# Substitutions in a minibinder against a bacterial XRE family transcriptional regulator

The target was an XRE family transcriptional regulator from bacteria.

Target sequence: MSKLTVTEADKLIGKRIQQRRKESKLTAASLSEKIGVSQQQLSRYERGTNKINVSHLIDIAAYLDTPISWFFTSHDEEIKQESDKVYLSVKTEELKTQLDTLWTKLSTEQQHAFVVLLDKLIK

Starting binder sequence: SDEAIVARETREVVAYLRILLAPGDEDSRELARLIRDIVNRVIRAYAGSDAVWVRFLRRVRQYLDDYLQ

This is the structural model for those sequences.
Amino acid sequence: MSKLTVTEADKLIGKRIQQRRKESKLTAASLSEKIGVSQQQLSRYERGTNKINVSHLIDIAAYLDTPISWFFTSHDEEIKQESDKVYLSVKTEELKTQLDTLWTKLSTEQQHAFVVLLDKLIK
Amino acid sequence: SDEAIVARETREVVAYLRILLAPGDEDSRELARLIRDIVNRVIRAYAGSDAVWVRFLRRVRQYLDDYLQ
Repeated sequence: MSKLTVTEADKLIGKRIQQRRKESKLTAASLSEKIGVSQQQLSRYERGTNKINVSHLIDIAAYLDTPISWFFTSHDEEIKQESDKVYLSVKTEELKTQLDTLWTKLSTEQQHAFVVLLDKLIK
Repeated sequence: SDEAIVARETREVVAYLRILLAPGDEDSRELARLIRDIVNRVIRAYAGSDAVWVRFLRRVRQYLDDYLQ
């Protein structure tokens, strides 16, 4: 299976994950354990040397209580989150696998649009 | 008004769906089906509600149904 090339967007997403994790006073060990990845894999995500699966990004966003689209922004632009949060559980392994497969086929612009859409559906 | 809010949110989401879903593309159609499944699960969880948010989701489902036709 061919390796997907990482982009500047992957580096941005990784940087934002590390930023929010540290602001939440969580270790890499704690976050990686919670989302079910090795510390090495989380480190690669944070450094932007591996493309992140959308299923992991969804789990990270939920655990860090952060809108998914926030990880796509390079500035301290506030993204309003409604106080009436309705957690949309993407709980079946089949759905996660389908999402991850399709995610790899999306451009960065499409990925950004998709996570903005997901954030709106959670309201 | 509630109608104005629903219309505005629907327009915003449709704009993102147009970026996400290409016409006549099988990968886009598969993604649309997944999004519709997610929307349906949420609508079912709040069945019987006439809330603005649920009316918005029904509009989103209609757009996806039309796209998949």

All structures and outcomes below came from computer predictions, and none was measured.

## S49R

Binder Ser49 lay in the loop between helices 2 and 3 and had no stable contact with the target. With arginine there, the mutant outperformed the starting design in silico. Arg49 found no lasting partner either, although binder Tyr16 now met target Lys120 and binder Phe56 met target Leu121. No direct contact explained the gain. The mutant became the parent, the best design so far and the base for further substitutions.

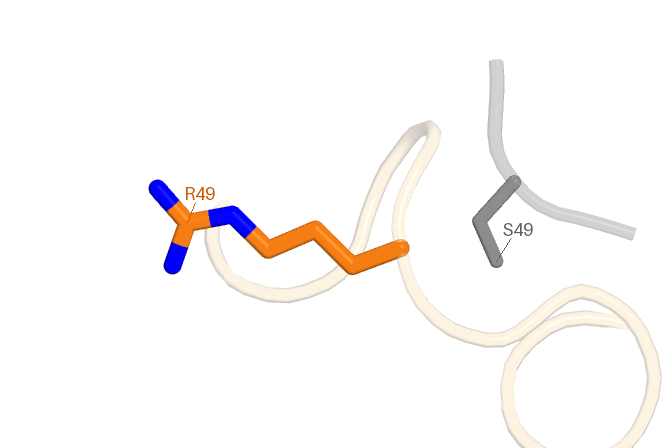
S49R, with the old binder overlaid on the new pose, the old side chain gray and the new one orange; target residues, blue in close-ups, are too distant to appear. The close-ups each come from a single predicted structure, whose polar contacts are dashed; some don't hold up in repeat predictions, and the text doesn't count them.

## V13A

In the binder's first helix, Val13 rested against target Leu117 and Lys120. Trimming it to alanine improved the modelled interface, and V13A was kept. Ala13 only grazed those residues, but binder Arg41 gained a hydrogen bond to the backbone of target Lys91 and a salt bridge with target Glu94, while binder Tyr46 reached target Lys123. The smaller side chain may have let the binder settle differently against the target.

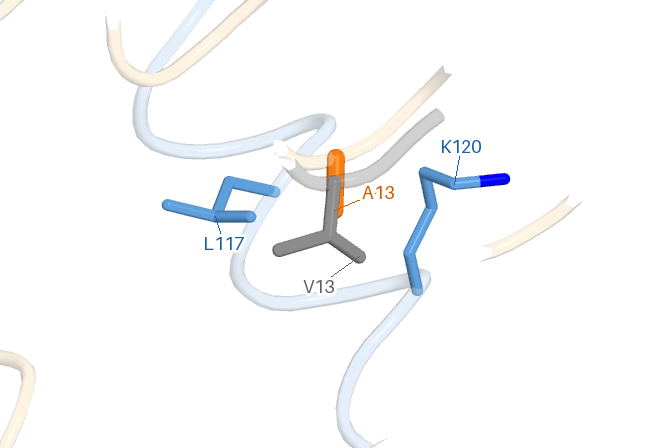
V13A beside target Leu117 and Lys120.

## E12L

Leucine replaced binder Glu12, a helix 1 residue that formed a salt bridge with target Lys120. This mutant was predicted to bind more weakly than the parent and was dropped. Leu12 still lay against the lysine, but a hydrocarbon side chain cannot balance a positive charge, which probably contributed to the loss. Binder Arg41 also gave up its polar links to target Lys91 and Glu94.

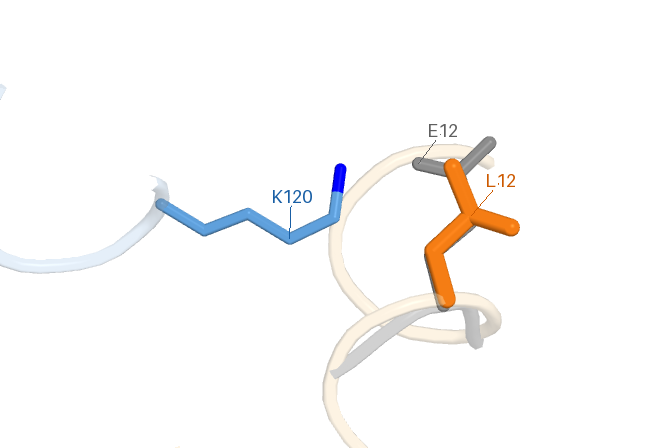
E12L next to target Lys120.

## D65E

Binder Asp65, in helix 3, had no persistent target contact, and glutamate lengthened it while preserving its charge. The result was inferior by the score, so aspartate stayed. Glu65 did not engage the target either, and the contacts offered no explanation.

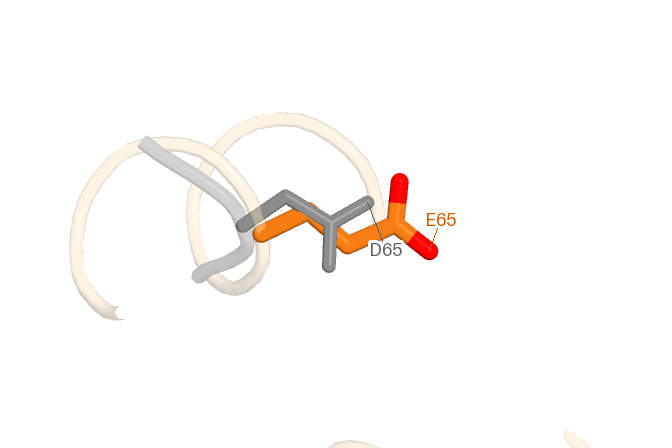
D65E, with no target residue near enough to draw.

## L20M+V60W

Binder Leu20, in helix 1, sat against target Gln110, Ala113 and Phe114, while binder Val60, in helix 3, brushed target Leu121. Changing them to methionine and tryptophan gave a mutant that underperformed the parent in silico, and neither was retained.

Met20 made a backbone hydrogen bond with target Gln110 and touched Phe114 and Leu117, but no longer Ala113. Trp60 covered target Leu117, Lys120 and Leu121. Either side chain could have disturbed the fit, since they changed together.

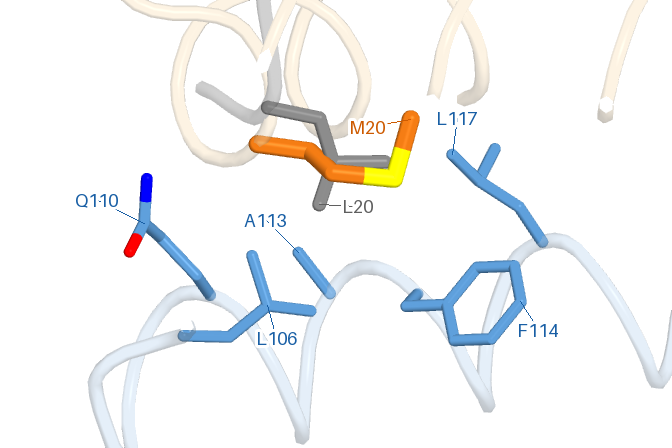
L20M among target Leu106, Gln110, Ala113, Phe114 and Leu117.

## I38A

Binder Ile38, which reached from helix 2 to target Thr92 and Leu118, was cut back to alanine. The modelled interface deteriorated, and the parent stood. Ala38 made only glancing contact with target Leu88, and nearby binder Leu34 lost target Leu95 and Leu99. Isoleucine's bulk was probably needed to fill this largely hydrophobic patch.

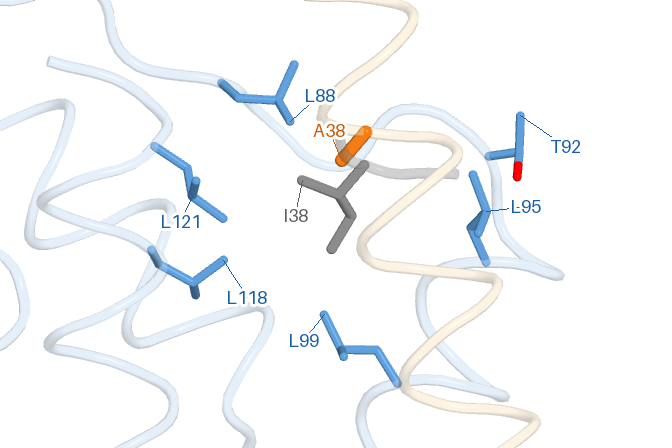
I38A with target Leu88, Thr92, Leu95, Leu99, Leu118 and Leu121.

## E9N+R41Q

Two charged binder residues became neutral amides. Glu9, in helix 1, had formed a salt bridge with target Lys120. Arg41, in helix 2, had paired with target Glu94, touched Lys91 and Leu95, and hydrogen-bonded to the Lys91 backbone. The double mutant was predicted to bind more tightly and became the parent.

Asn9 hydrogen-bonded to target Lys120, and Gln41 to the backbone of target Ser89. Binder Ala45 gained contact with target Val86, and binder Tyr46 bonded to that valine's backbone. Closer engagement of this target loop may have outweighed the lost salt bridges, though neither substitution could be credited alone.

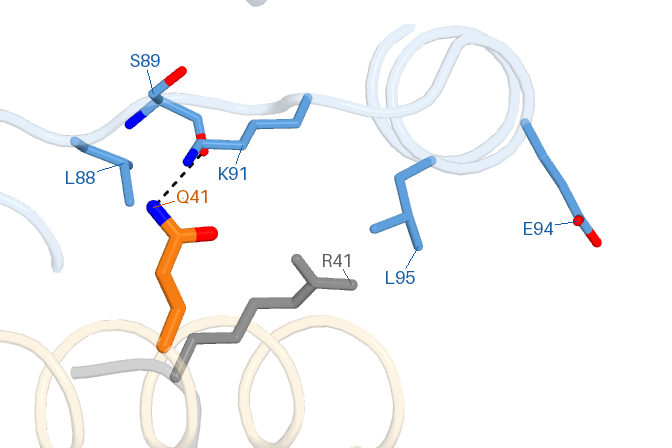
R41Q with target Leu88, Ser89, Lys91, Glu94 and Leu95.

## E30F+L57M

Phenylalanine replaced binder Glu30, which leaned from helix 2 onto target Leu102, and methionine replaced binder Leu57, which met target Leu121 from helix 3. The pair was predicted to be severely damaging and was discarded. Phe30 spread across target Leu95, Gln98 and Leu102, and Met57 kept Leu121. However, binder Asn9 lost its hydrogen bond to target Lys120, and binder Leu20 left target Ala113. One or both substitutions may have shifted helix 1.

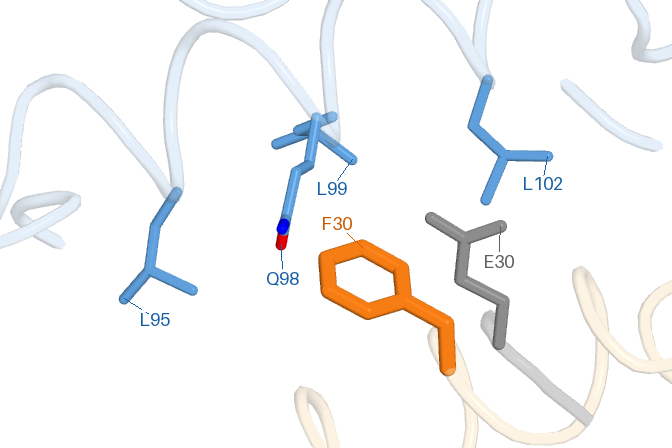
E30F facing target Leu95, Gln98, Leu99 and Leu102.

## R49P

In the current parent, binder loop residue Arg49 donated a hydrogen bond to the backbone of target Asp84. A proline mutant underperformed in silico, so arginine remained. Pro49 had no stable target partner, and binder Ala45 lost target Val86. Proline cannot donate a hydrogen bond and also restricts the backbone, and either property could have loosened this end of the interface.

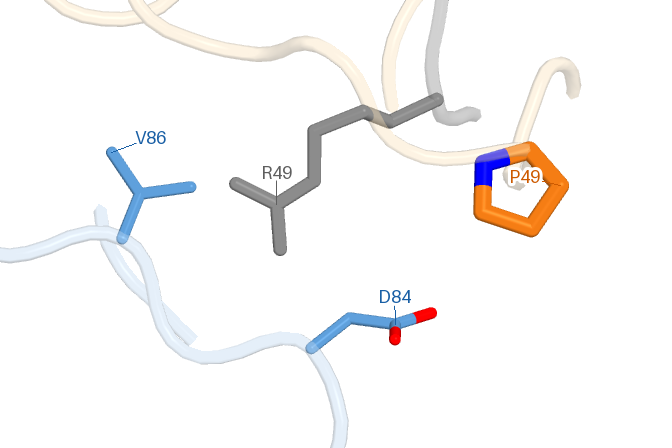
R49P near target Asp84 and Val86.

## D50H

Asp50, in the same binder loop, formed a salt bridge with target Lys123 but lay near the negative charge of target Asp84. Histidine in its place was inferior by the score and was not kept. His50 settled against Asp84 without the salt bridge, while binder Tyr46 and Arg49 lost their hydrogen bonds to the backbone of target Val86 and Asp84, respectively. The larger ring may have displaced these neighbours.

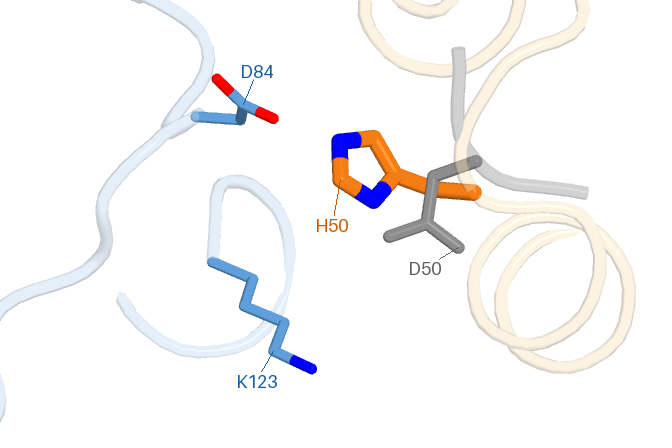
D50H with target Asp84 and Lys123.

## R49F+W53Y

Binder Arg49, bonded to the backbone of target Asp84, became phenylalanine. Binder Trp53, in helix 3, which lay against target Leu121 and Lys123 and bonded to the Leu121 backbone, became tyrosine. The modelled interface deteriorated sharply, and the parent was retained.

Phe49 made no lasting target contact. Tyr53 hydrogen-bonded to the target backbone from Lys120 through Lys123 and still lay against Lys123, but lost the packing against Leu121. The new bonds apparently did not repay the losses, though the cost could not be divided between the substitutions.

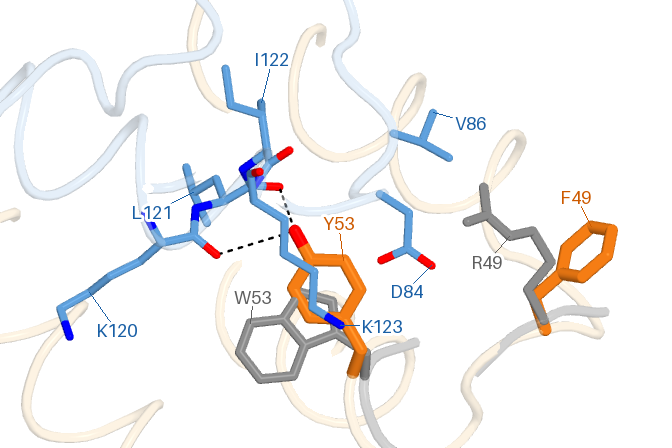
R49F+W53Y with target Asp84, Val86, Lys120, Leu121, Ile122 and Lys123.

## V42L

Binder Val42, in helix 2, only skimmed target Val86, Leu121 and Ile122. Enlarging it to leucine was predicted to be damaging, so valine stayed. Leu42 made fuller contact with target Leu121 and Ile122, but binder Val39 lost Leu121, and binder Tyr46 lost its bond to target Val86. The extra volume probably came at its neighbours' expense.

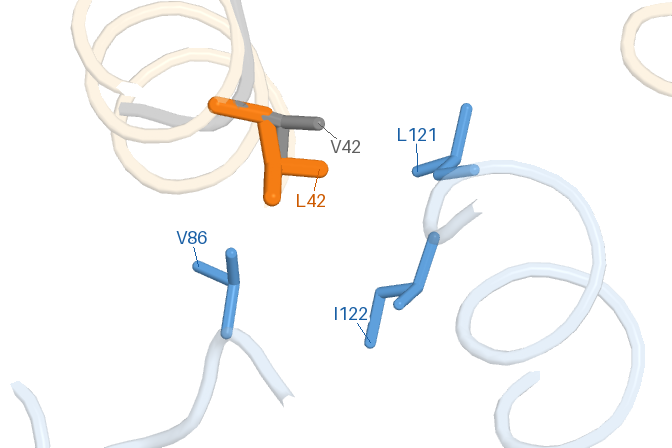
V42L beside target Val86, Leu121 and Ile122.

## L34W+V42F

Two residues of binder helix 2 became aromatic: Leu34, which touched target Leu99, and Val42, with its light contacts to target Val86, Leu121 and Ile122. The mutant was predicted to bind more weakly than the parent and was set aside.

Trp34 reached target Val90, Gln98, Leu99 and Phe114 and bonded to the Leu95 backbone. Phe42 pressed against valine's former partners and target Leu88. Meanwhile, binder Ile38 lost target Leu118, and binder Tyr46 again lost its bond to target Val86. Crowding was a plausible cause, although tryptophan's own effect was not isolated.

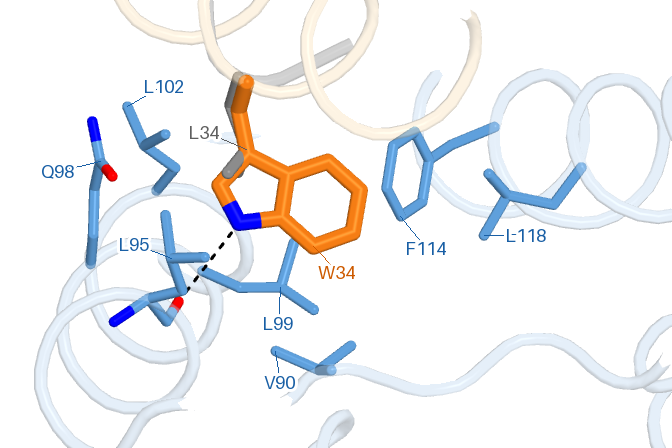
L34W among target Val90, Leu95, Gln98, Leu99, Leu102, Phe114 and Leu118.

## Y16M

Binder Tyr16, in helix 1, covered target Ala113 and Val116. Methionine was predicted to be tolerated, with no clear advantage, so the parent kept tyrosine. Met16 held both contacts and added target Leu117, suggesting that nonpolar coverage mattered more here than the ring or its hydroxyl.

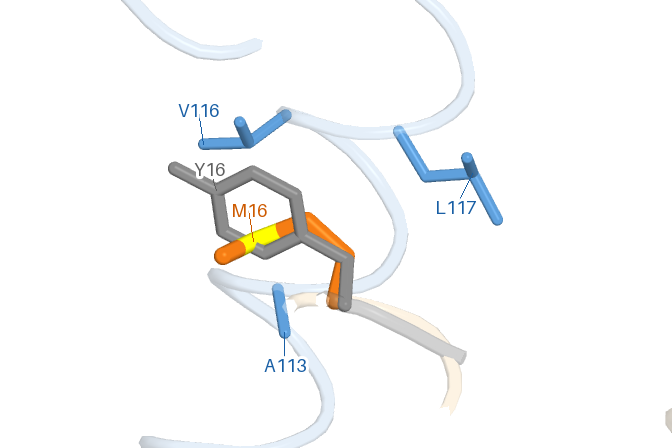
Y16M against target Ala113, Val116 and Leu117.

## L20Y

Tyrosine replaced binder Leu20, the helix 1 residue nestled against target Gln110, Ala113 and Phe114. The mutant was far inferior to the parent by the score and was rejected. Its placement on the target was too uncertain to assign contacts. A rigid ring with a polar tip may not have fitted leucine's space, but that remained conjecture.

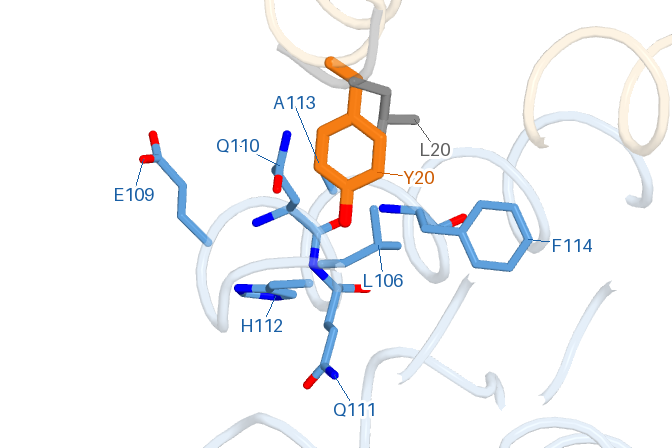
L20Y overlaid on the parent's pose, with target Leu106 and Glu109 through Phe114.

## D50S

Binder loop residue Asp50, paired with target Lys123 and close to target Asp84, was changed to serine. This mutant performed about as well as the parent in silico and was not adopted. Ser50 scarcely reached Lys123, so the salt bridge appeared dispensable, perhaps because repulsion from Asp84 vanished with it. The comparison suggested that histidine's penalty had come from its bulk.

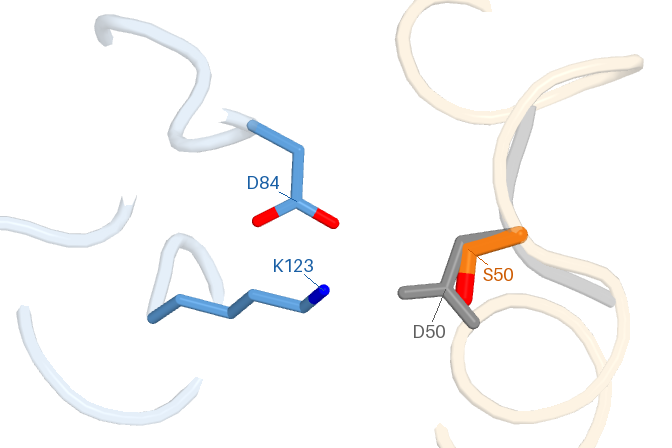
D50S near target Asp84 and Lys123.

## R49Y

Tyrosine took the place of binder Arg49, the loop's hydrogen-bond donor to the backbone of target Asp84. The mutant was predicted to bind much more weakly, and the parent stood. Tyr49 found no steady partner, and binder Asn9 and Gln41 lost their bonds to target Lys120 and Ser89, respectively. Like proline and phenylalanine, tyrosine failed to reproduce arginine's backbone contact, which may have helped position the whole binder.

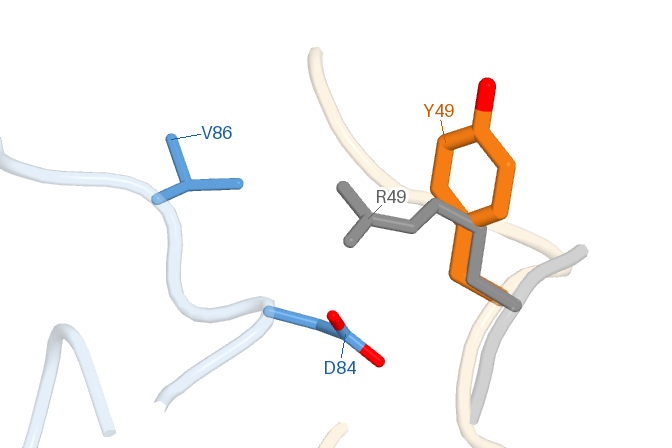
R49Y with target Asp84 and Val86.

## The best design: E9N+V13A+R41Q+S49R

The last parent ranked highest overall. It far outperformed the starting design in silico, and its interface was predicted with confidence.

Final binder sequence: SDEAIVARNTREAVAYLRILLAPGDEDSRELARLIRDIVNQVIRAYAGRDAVWVRFLRRVRQYLDDYLQ

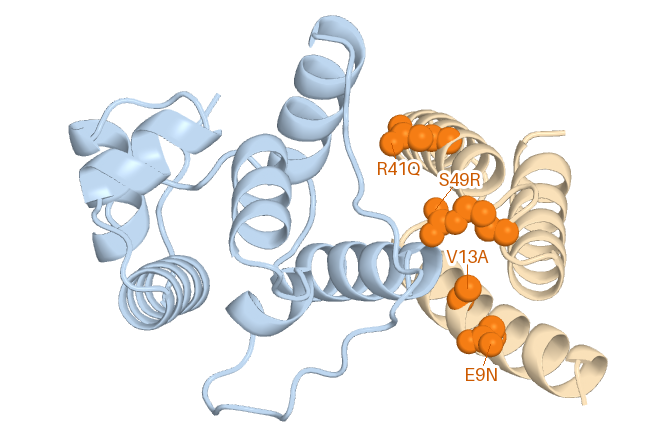
The final complex, with the target pale blue, the binder pale orange and the side chains of E9N+V13A+R41Q+S49R as orange spheres.

## What this target wants from a binder

The predictions favored a closely fitted hydrophobic face. Binder Leu17, Leu20, Leu31, Leu34, Ile35, Ile38 and Val39 covered a target surface that included Leu99, Leu102, Phe114, Leu117, Leu118 and Leu121, and binder Trp53, Phe56 and Leu57 also gathered around Leu121. On the binder, position 13 did better with alanine, 20 with leucine, 38 with isoleucine and 42 with valine, while 16 accepted tyrosine or methionine.

Around that core, the predictions favored polar partners: Glu12 for target Lys120, Arg49 for the target Asp84 backbone, and, tested only together, Asn9 and Gln41 for target Lys120 and the Ser89 backbone. Binder Tyr46 bonded to the target backbone and binder Asp27 paired with target Lys105, though neither was varied. Binder position 50 accepted aspartate or serine.

The changes to avoid in the binder, by these predictions, were enlarging Val42, shrinking Ile38, placing tyrosine at 20 or histidine at 50, and trading Glu12 or Arg49 for nonpolar or aromatic residues. Bulkier side chains often gained local contacts while the modelled interface as a whole deteriorated.